# Side-chain replacements in a nanobody against a phosphopantetheine-binding protein

The target is a phosphopantetheine-binding protein from Enterobacterales.

Target sequence: MSNNLEQHVKTVISSCLVGREHALDNEALLVDQLFIDSLELVDIIISLNDVFGIEISGDEIIGLNTVGDLCLAVERQLAANGVI

Starting nanobody, numbered sequentially along the chain: QVQLVESGGGLVQAGGSLRLSCAASGYTSSIKYMGWFRQAPGKEREGVAAMVLLVGAELYADSVKGRFTISRDKGKNTVYLQMDSLKPEDTATYYCAAGTRSEYGVLSMQWGQGTQVTVSS

A model of the two together, with the target as the first chain:
Amino acid sequence: MSNNLEQHVKTVISSCLVGREHALDNEALLVDQLFIDSLELVDIIISLNDVFGIEISGDEIIGLNTVGDLCLAVERQLAANGVI
Amino acid sequence: QVQLVESGGGLVQAGGSLRLSCAASGYTSSIKYMGWFRQAPGKEREGVAAMVLLVGAELYADSVKGRFTISRDKGKNTVYLQMDSLKPEDTATYYCAAGTRSEYGVLSMQWGQGTQVTVSS
Repeated sequence: MSNNLEQHVKTVISSCLVGREHALDNEALLVDQLFIDSLELVDIIISLNDVFGIEISGDEIIGLNTVGDLCLAVERQLAANGVI
Repeated sequence: QVQLVESGGGLVQAGGSLRLSCAASGYTSSIKYMGWFRQAPGKEREGVAAMVLLVGAELYADSVKGRFTISRDKGKNTVYLQMDSLKPEDTATYYCAAGTRSEYGVLSMQWGQGTQVTVSS
């Protein structure tokens, strides 16, 4: 696994969080620490799907609690496509 | 529809180098990532390296990390695979592939014809 996939995922997440300067540690809680609401989370998922050419499903969205969960979701989809 | 044309395969001695290229044409605005897969006789096809074009993320299989480098032409839909320190176990047919998303959101993979890489000991 490339060391820089996580960093690129975090760059996309950060671009969706205008005016926020929180560090995007893998352990950061999307709702309780980053204050991401449901519409913002959908926008993040749409951006990740578009950038990486993947499809994180609605069922997966429910299980996403941390920044690290988003990174792993992208990784799982790339692996499912055989890319890595 | 996207068309992919590979070149650069051949026969090389162990420890040598080869450079593969893949030029994409057609509906290239649909391409989200380009990369290289390989398949040796009797084995399953495996991913080797890929680049996510919008952000430039580079992905490598563990077996090639540090020896292979994926790159692209600035402003073009051409990717390259620089293969250094080649080993006999790298012998395979190498396929260029593109992950695409249609205007209707449908994901698919487009494949080149393949180019043979043979590494002799």

All structures are computed, and the effect of each replacement is inferred from those predictions rather than measured.

## Trial 1: Position 33

With glutamate in place of Tyr33 in CDR1, the nanobody is predicted to bind far worse than the starting design, our first reference. The tyrosine rests against target Val83, while the variant cannot be placed reliably. A short, charged side chain probably makes a poor partner for that nonpolar residue.

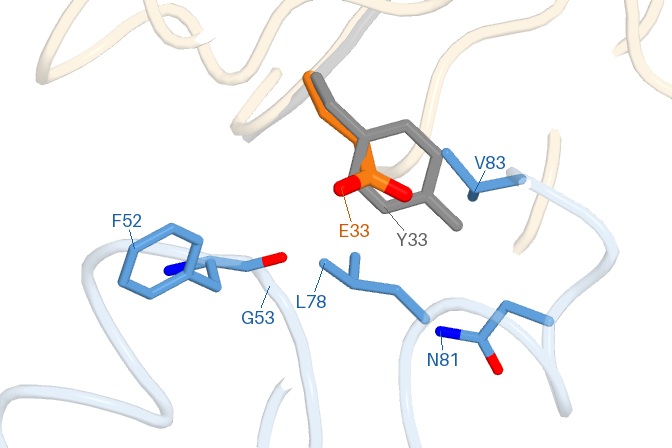
Glutamate in place of Tyr33, laid onto the reference pose near target Phe52, Asn81 and Val83, with the old side chain gray, the new one orange and target residues blue. Only one of the repeated predictions is pictured each time, with dashes for its possible hydrogen bonds; a bond that most other predictions lack is treated as absent in the text.

## Trial 2: Position 52

Proline in place of Val52, in CDR2, is predicted to bind worse. The valine lies against target Val51 and Phe52, and without it the model is unsure of the complex. Proline is also nonpolar, but it restricts the backbone and lacks an amide hydrogen, so it may distort the loop.

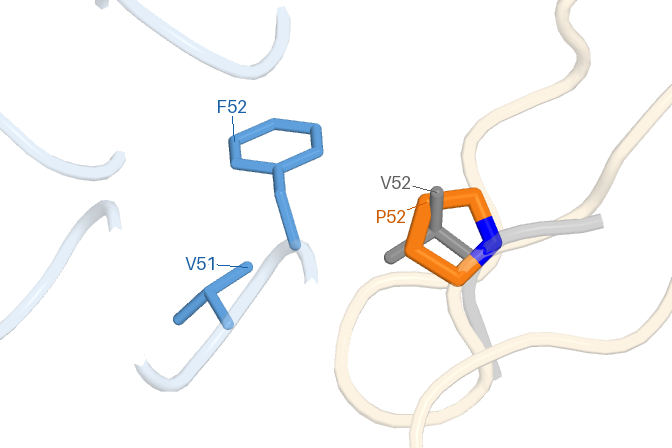
Proline in place of Val52, beside target Val51 and Phe52.

## Trial 3: Positions 33 and 59

This trial combines leucine in place of Tyr33 with phenylalanine in place of CDR2's Leu59, and predicted binding is much worse. In the reference, Tyr33 meets target Val83, and Leu59 meets target Leu5 and Ile84. No dependable pose emerges. Both replacements are hydrophobic, which suggests that size and shape matter, though either could be responsible.

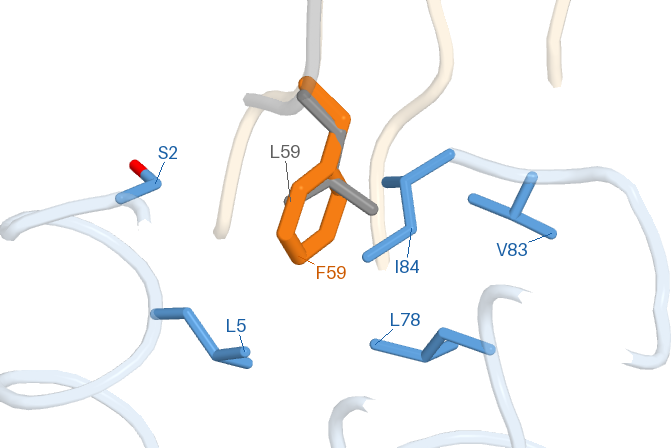
Phenylalanine in place of Leu59, near target Leu5, Val83 and Ile84.

## Trial 4: Positions 33 and 59

Arginine in place of Tyr33 and isoleucine in place of Leu59 leave predicted binding about the same. Arg33 gives up target Val83, but lies along target Phe52 and Leu78 and hydrogen-bonds to the backbone of Phe52 and Gly53. Ile59 trades target Leu5 for Leu78 and Val83 while keeping Ile84. The binder's Lys32 loses its hydrogen bond to the backbone of target Asp50. Gains and losses seem to cancel, and the reference stands.

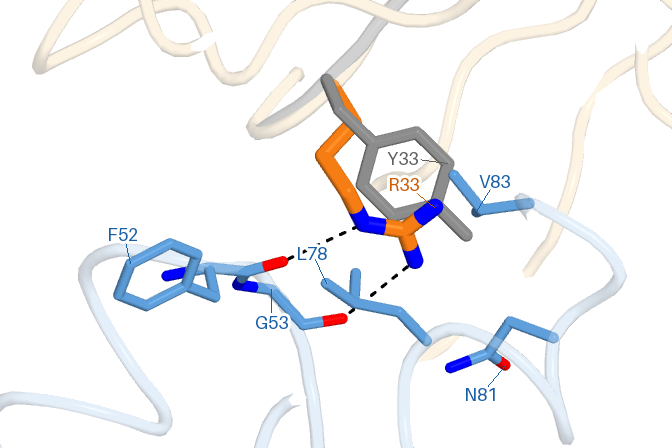
Arginine in place of Tyr33, near target Phe52, Gly53 and Leu78.

## Trial 5: Position 54

The nanobody is predicted to bind better with isoleucine in place of Leu54 in CDR2. Both side chains touch target Val51, so the contacts do not explain the gain. Branching closer to the backbone may suit the loop's shape. This variant becomes the reference.

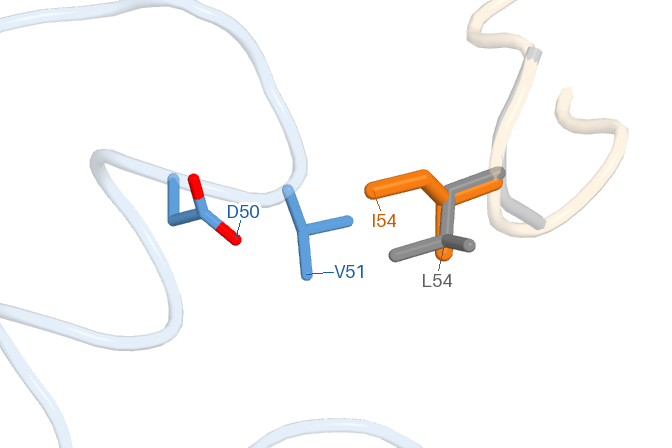
Isoleucine in place of Leu54, beside target Asp50 and Val51.

## Trial 6: Positions 55 and 101

Alanine in place of Val55 in CDR2, together with lysine in place of Arg101 in CDR3, is predicted to bind far worse. Val55 covers target His8 and Val51. Arg101 forms a salt bridge with target Glu55 and hydrogen-bonds to the backbone of target Asn49 and Ile54. The variant's position is uncertain. Alanine offers less surface and lysine fewer hydrogen-bonding groups, and either loss could matter.

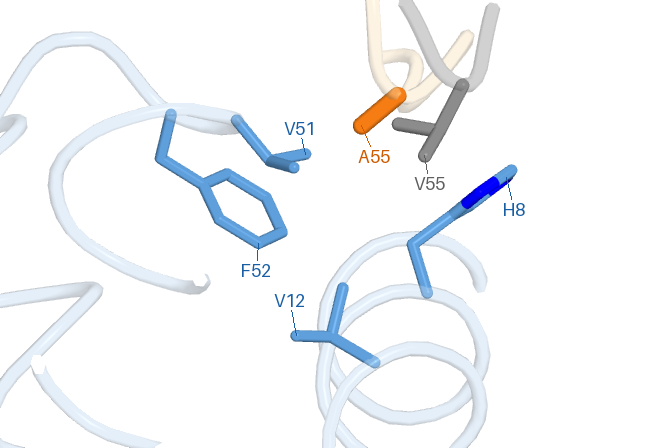
Alanine in place of Val55, near target His8 and Val51.

## Trial 7: Positions 33 and 107

Putting leucine in place of Tyr33 and lysine in place of CDR3's Leu107 gives much worse predicted binding. Tyr33 normally meets target Val83, and Leu107 lies over target Gly53 and Ile54. The model finds no convincing arrangement. Lysine may bring charge into a close nonpolar contact, but Leu33 was also present in trial 3, so the cause is ambiguous.

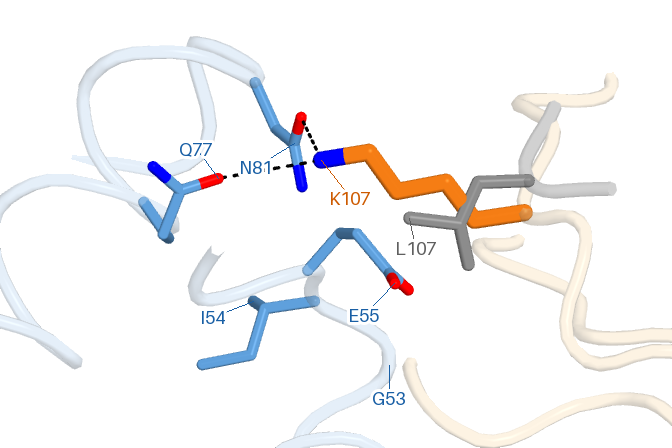
Lysine in place of Leu107, near target Gly53, Ile54 and Glu55.

## Trial 8: Positions 52 and 57

With isoleucine in place of Val52 and leucine in place of Ala57, both in CDR2, the design is predicted to bind better. Ala57 reaches only target His8, whereas Leu57 spans Asn4, Leu5 and His8 on that helix. Ile52 keeps target Phe52 but leaves Val51, and the binder's Leu59 lets go of target Leu5. Wider coverage of the helix is a plausible reason, although neither replacement is tested alone. Both enter the reference.

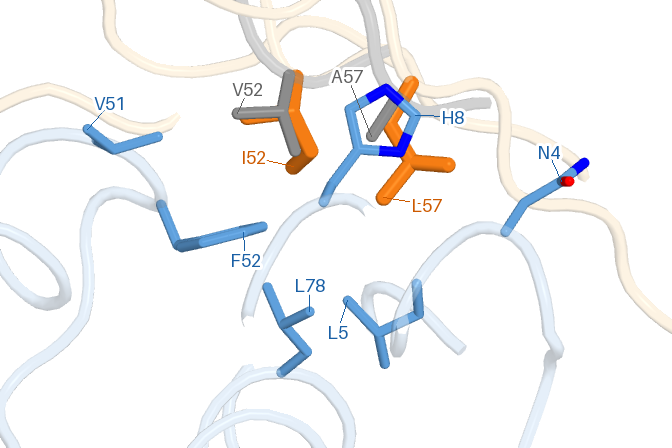
Leucine in place of Ala57 and isoleucine in place of Val52, near target Asn4, Leu5, His8 and Phe52.

## Trial 9: Position 33

Serine in place of Tyr33 is predicted to bind far worse. In the current reference, the tyrosine hydrogen-bonds to target Asn81 as well as touching Val83. Serine only grazes Val83 and makes no such bond. It retains a hydroxyl but apparently lacks the reach to use it.

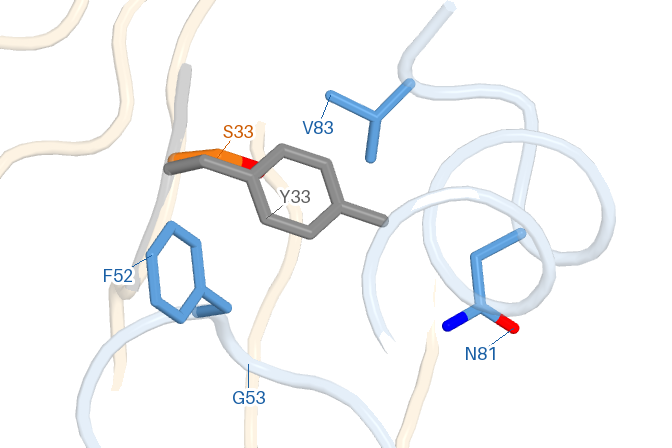
Serine in place of Tyr33, near target Asn81 and Val83.

## Trial 10: Positions 32 and 52

Predicted binding is much worse with tyrosine in place of CDR1's Lys32 and glutamate in place of Ile52. Lys32 pairs with target Asp50 and touches Gly53, while Ile52 sits against target Phe52. The variant has no trustworthy pose. One replacement removes a salt bridge partner and the other puts charge at a hydrophobic contact, so both may contribute.

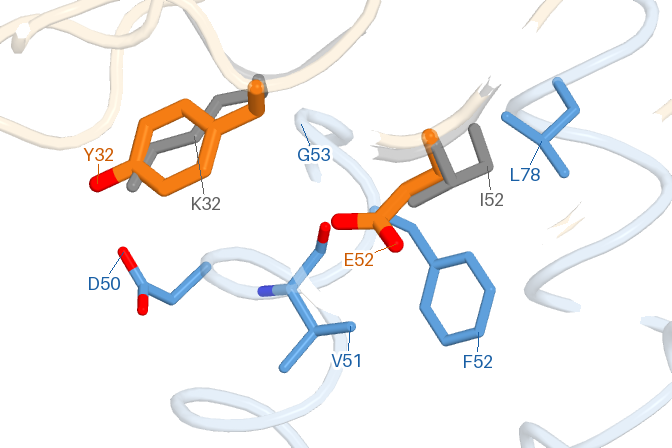
Tyrosine in place of Lys32 and glutamate in place of Ile52, laid onto the reference pose near target Asp50, Phe52 and Gly53.

## Trial 11: Position 107

Phenylalanine in place of Leu107 makes predicted binding far worse. The leucine now runs along target Gly53, Ile54 and Glu55, but the ring meets only Gly53. A new hydrogen bond from the backbone of the binder's Val55 to target His8 does not compensate. The rigid ring seems unable to follow this target loop.

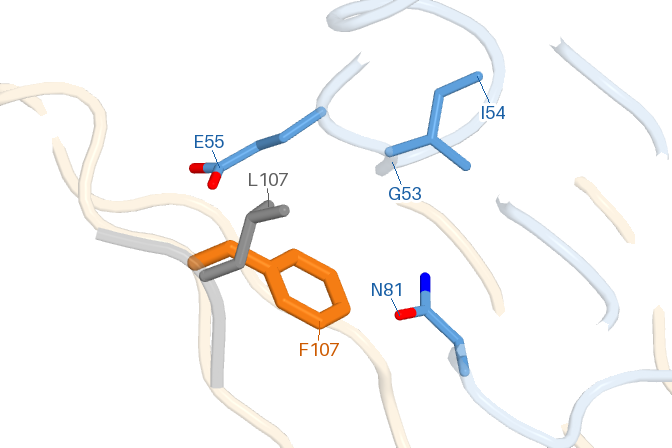
Phenylalanine in place of Leu107, beside target Gly53, Ile54 and Glu55.

## Trial 12: Positions 101 and 107

A variant with lysine in place of Arg101 and isoleucine in place of Leu107 is predicted to bind much worse. Lys101 merely brushes target Asp50, losing arginine's backbone hydrogen bonds and the salt bridge to target Glu55. Ile107 keeps target Gly53 and Ile54 but not Glu55. The contacts point mainly to position 101, where positive charge alone appears insufficient, but the pair cannot be separated.

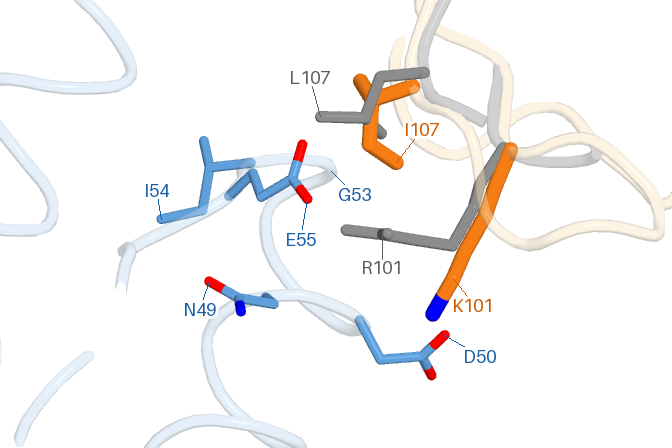
Lysine in place of Arg101 and isoleucine in place of Leu107, near target Asn49, Asp50, Ile54 and Glu55.

## Trial 13: Position 101

On its own, tyrosine in place of Arg101 is predicted to bind far worse. It still hydrogen-bonds to the backbone of target Asn49 and Ile54, and it leans on Asn49 and Gly53, but the salt bridge to Glu55 is gone. Arginine's guanidinium group probably suits this site because it supplies charge and hydrogen bonds together.

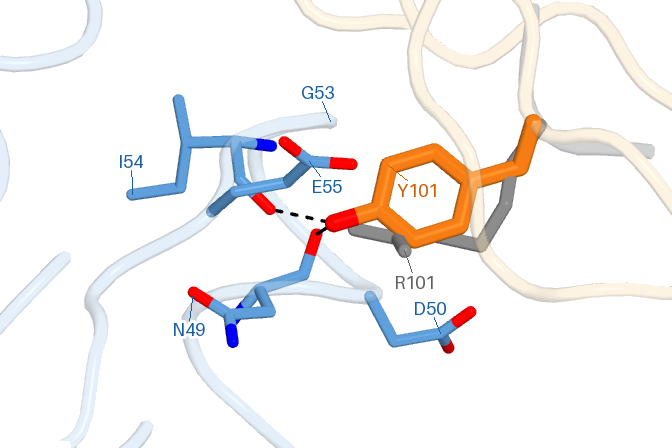
Tyrosine in place of Arg101, near target Asn49, Ile54 and Glu55.

## Trial 14: Positions 57 and 107

Isoleucine in place of Leu57, paired with aspartate in place of Leu107, yields much worse predicted binding. The two leucines cover target Asn4, Leu5 and His8, and target Gly53 to Glu55, respectively. The model cannot settle on a placement without them. Aspartate may be repelled by Glu55, and isoleucine may fit the helix less well.

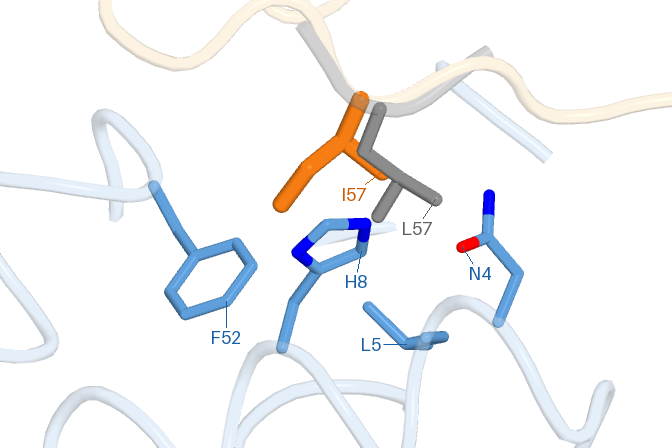
Isoleucine in place of Leu57, near target Asn4, Leu5 and His8.

## Trial 15: Position 32

With phenylalanine in place of Lys32, the nanobody is predicted to bind far worse. The complex becomes too uncertain to assign contacts. A ring cannot reproduce lysine's salt bridge to target Asp50, and it may be too bulky beside Gly53. This also suggests that Tyr32 could account for the loss in trial 10.

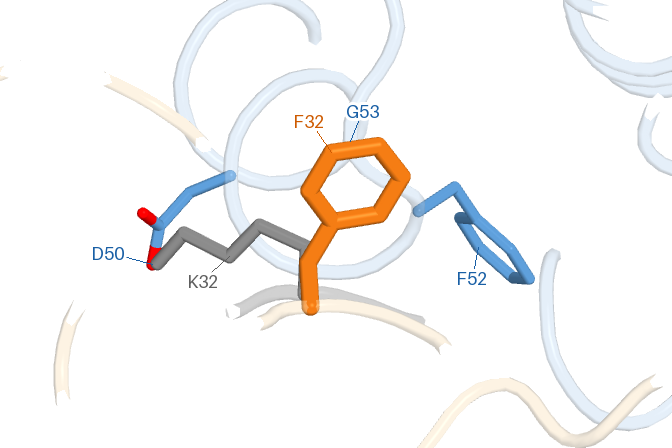
Phenylalanine in place of Lys32, near target Asp50 and Gly53.

## Trial 16: Positions 32 and 99

Arginine in place of Lys32 and methionine in place of CDR3's Gly99 are together predicted to bind better. Arg32 keeps the salt bridge to target Asp50 and the Gly53 contact, while also lying against Asp50 and hydrogen-bonding to its backbone. Gly99 has no consistent partner, whereas Met99 reaches target Gly53 and Asn81. The binder's Tyr33 gains Gly53 too. The interface seems more fully filled, though the credit cannot be divided. Both replacements join the reference.

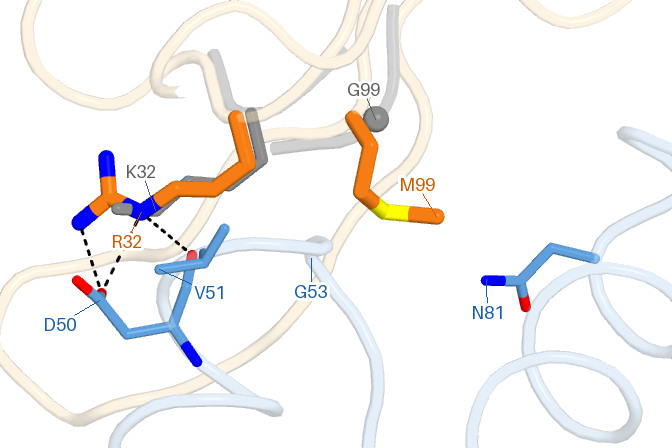
Arginine in place of Lys32 and methionine in place of Gly99, near target Asp50, Gly53 and Asn81.

## Trial 17: Position 33

Tryptophan in place of Tyr33 makes little difference to predicted binding. It keeps target Val83 but loses Gly53 and the hydrogen bond to Asn81. Meanwhile, the binder's Leu59 picks up target Val83, and Arg101 settles against target Asn49. A large side chain may matter more here than that particular hydrogen bond. The reference keeps its tyrosine.

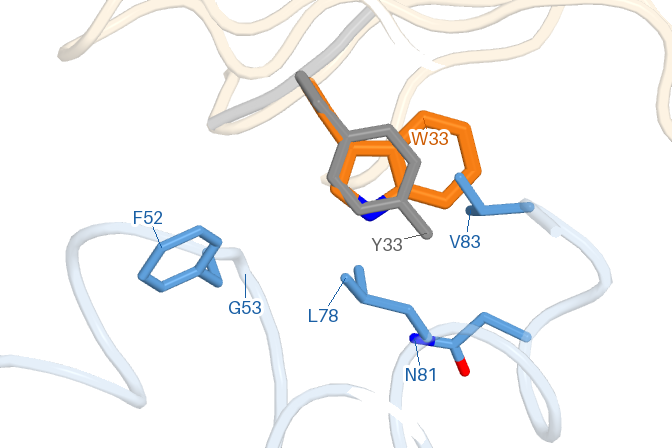
Tryptophan in place of Tyr33, near target Gly53, Asn81 and Val83.

## Trial 18: Position 32

The design is predicted to bind worse with asparagine in place of Arg32. Asn32 preserves the hydrogen bond to the backbone of target Asp50 and still touches Gly53. However, the salt bridge and close packing with Asp50 disappear, and the binder's Met99 loses target Gly53. A small polar group apparently does only part of the job, and Arg32 stays.

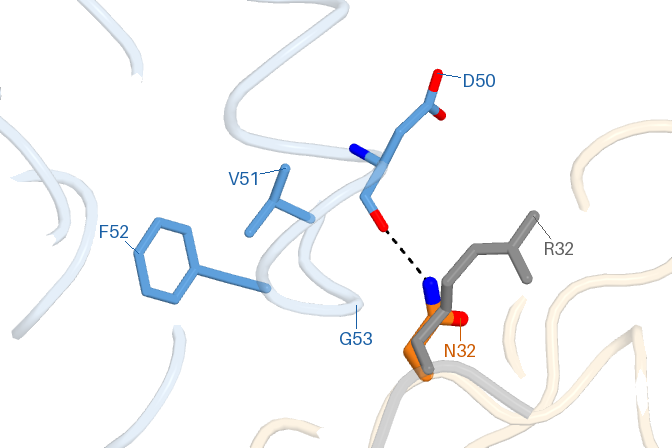
Asparagine in place of Arg32, near target Asp50 and Gly53.

## The resulting design

The best design comes from trial 16 and carries Arg32, Ile52, Ile54, Leu57 and Met99. It is predicted to bind far better than the start, with a confidently modelled interface.

Final sequence: QVQLVESGGGLVQAGGSLRLSCAASGYTSSIRYMGWFRQAPGKEREGVAAMILIVGLELYADSVKGRFTISRDKGKNTVYLQMDSLKPEDTATYYCAAMTRSEYGVLSMQWGQGTQVTVSS

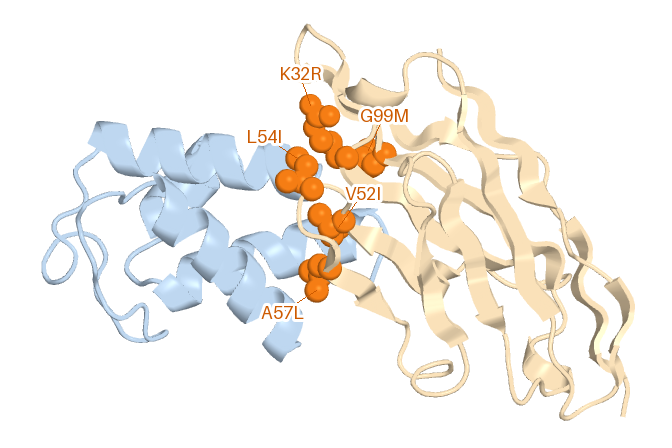
The whole final complex, with the target pale blue, the binder pale orange and the side chains that differ from the start as orange spheres.

## What this target wants

The predictions favor positive side chains facing the target's Asp50 and Glu55. Binder position 32 suits arginine or lysine, and position 101 suits arginine, which also engages the target backbone. Aromatic replacements fare poorly at both, as do asparagine at 32 and the variants with lysine at 101.

In CDR2, they favor aliphatic side chains: Ile52 and Val55 against the patch around target Val51 and Phe52, Leu57 along the helix bearing Asn4, Leu5 and His8, and Leu59 against target Ile84. Isoleucine is preferred at binder position 54, although it has no clear contact in the final model. Proline is best avoided at binder position 52.

Near the target's C-terminus, the models favor a large residue at binder position 33. Tyrosine and tryptophan do comparably well, as does arginine alongside Ile59, while serine, glutamate and the leucine-containing pairs do poorly. Framework Phe37 adds contact with target Gly82 and Val83, and Met99, tested only with Arg32, spans target Gly53 and Asn81. Over target Gly53 and Ile54, the predictions favor keeping Leu107: phenylalanine is disfavored, as is every pair that puts lysine, aspartate or isoleucine there.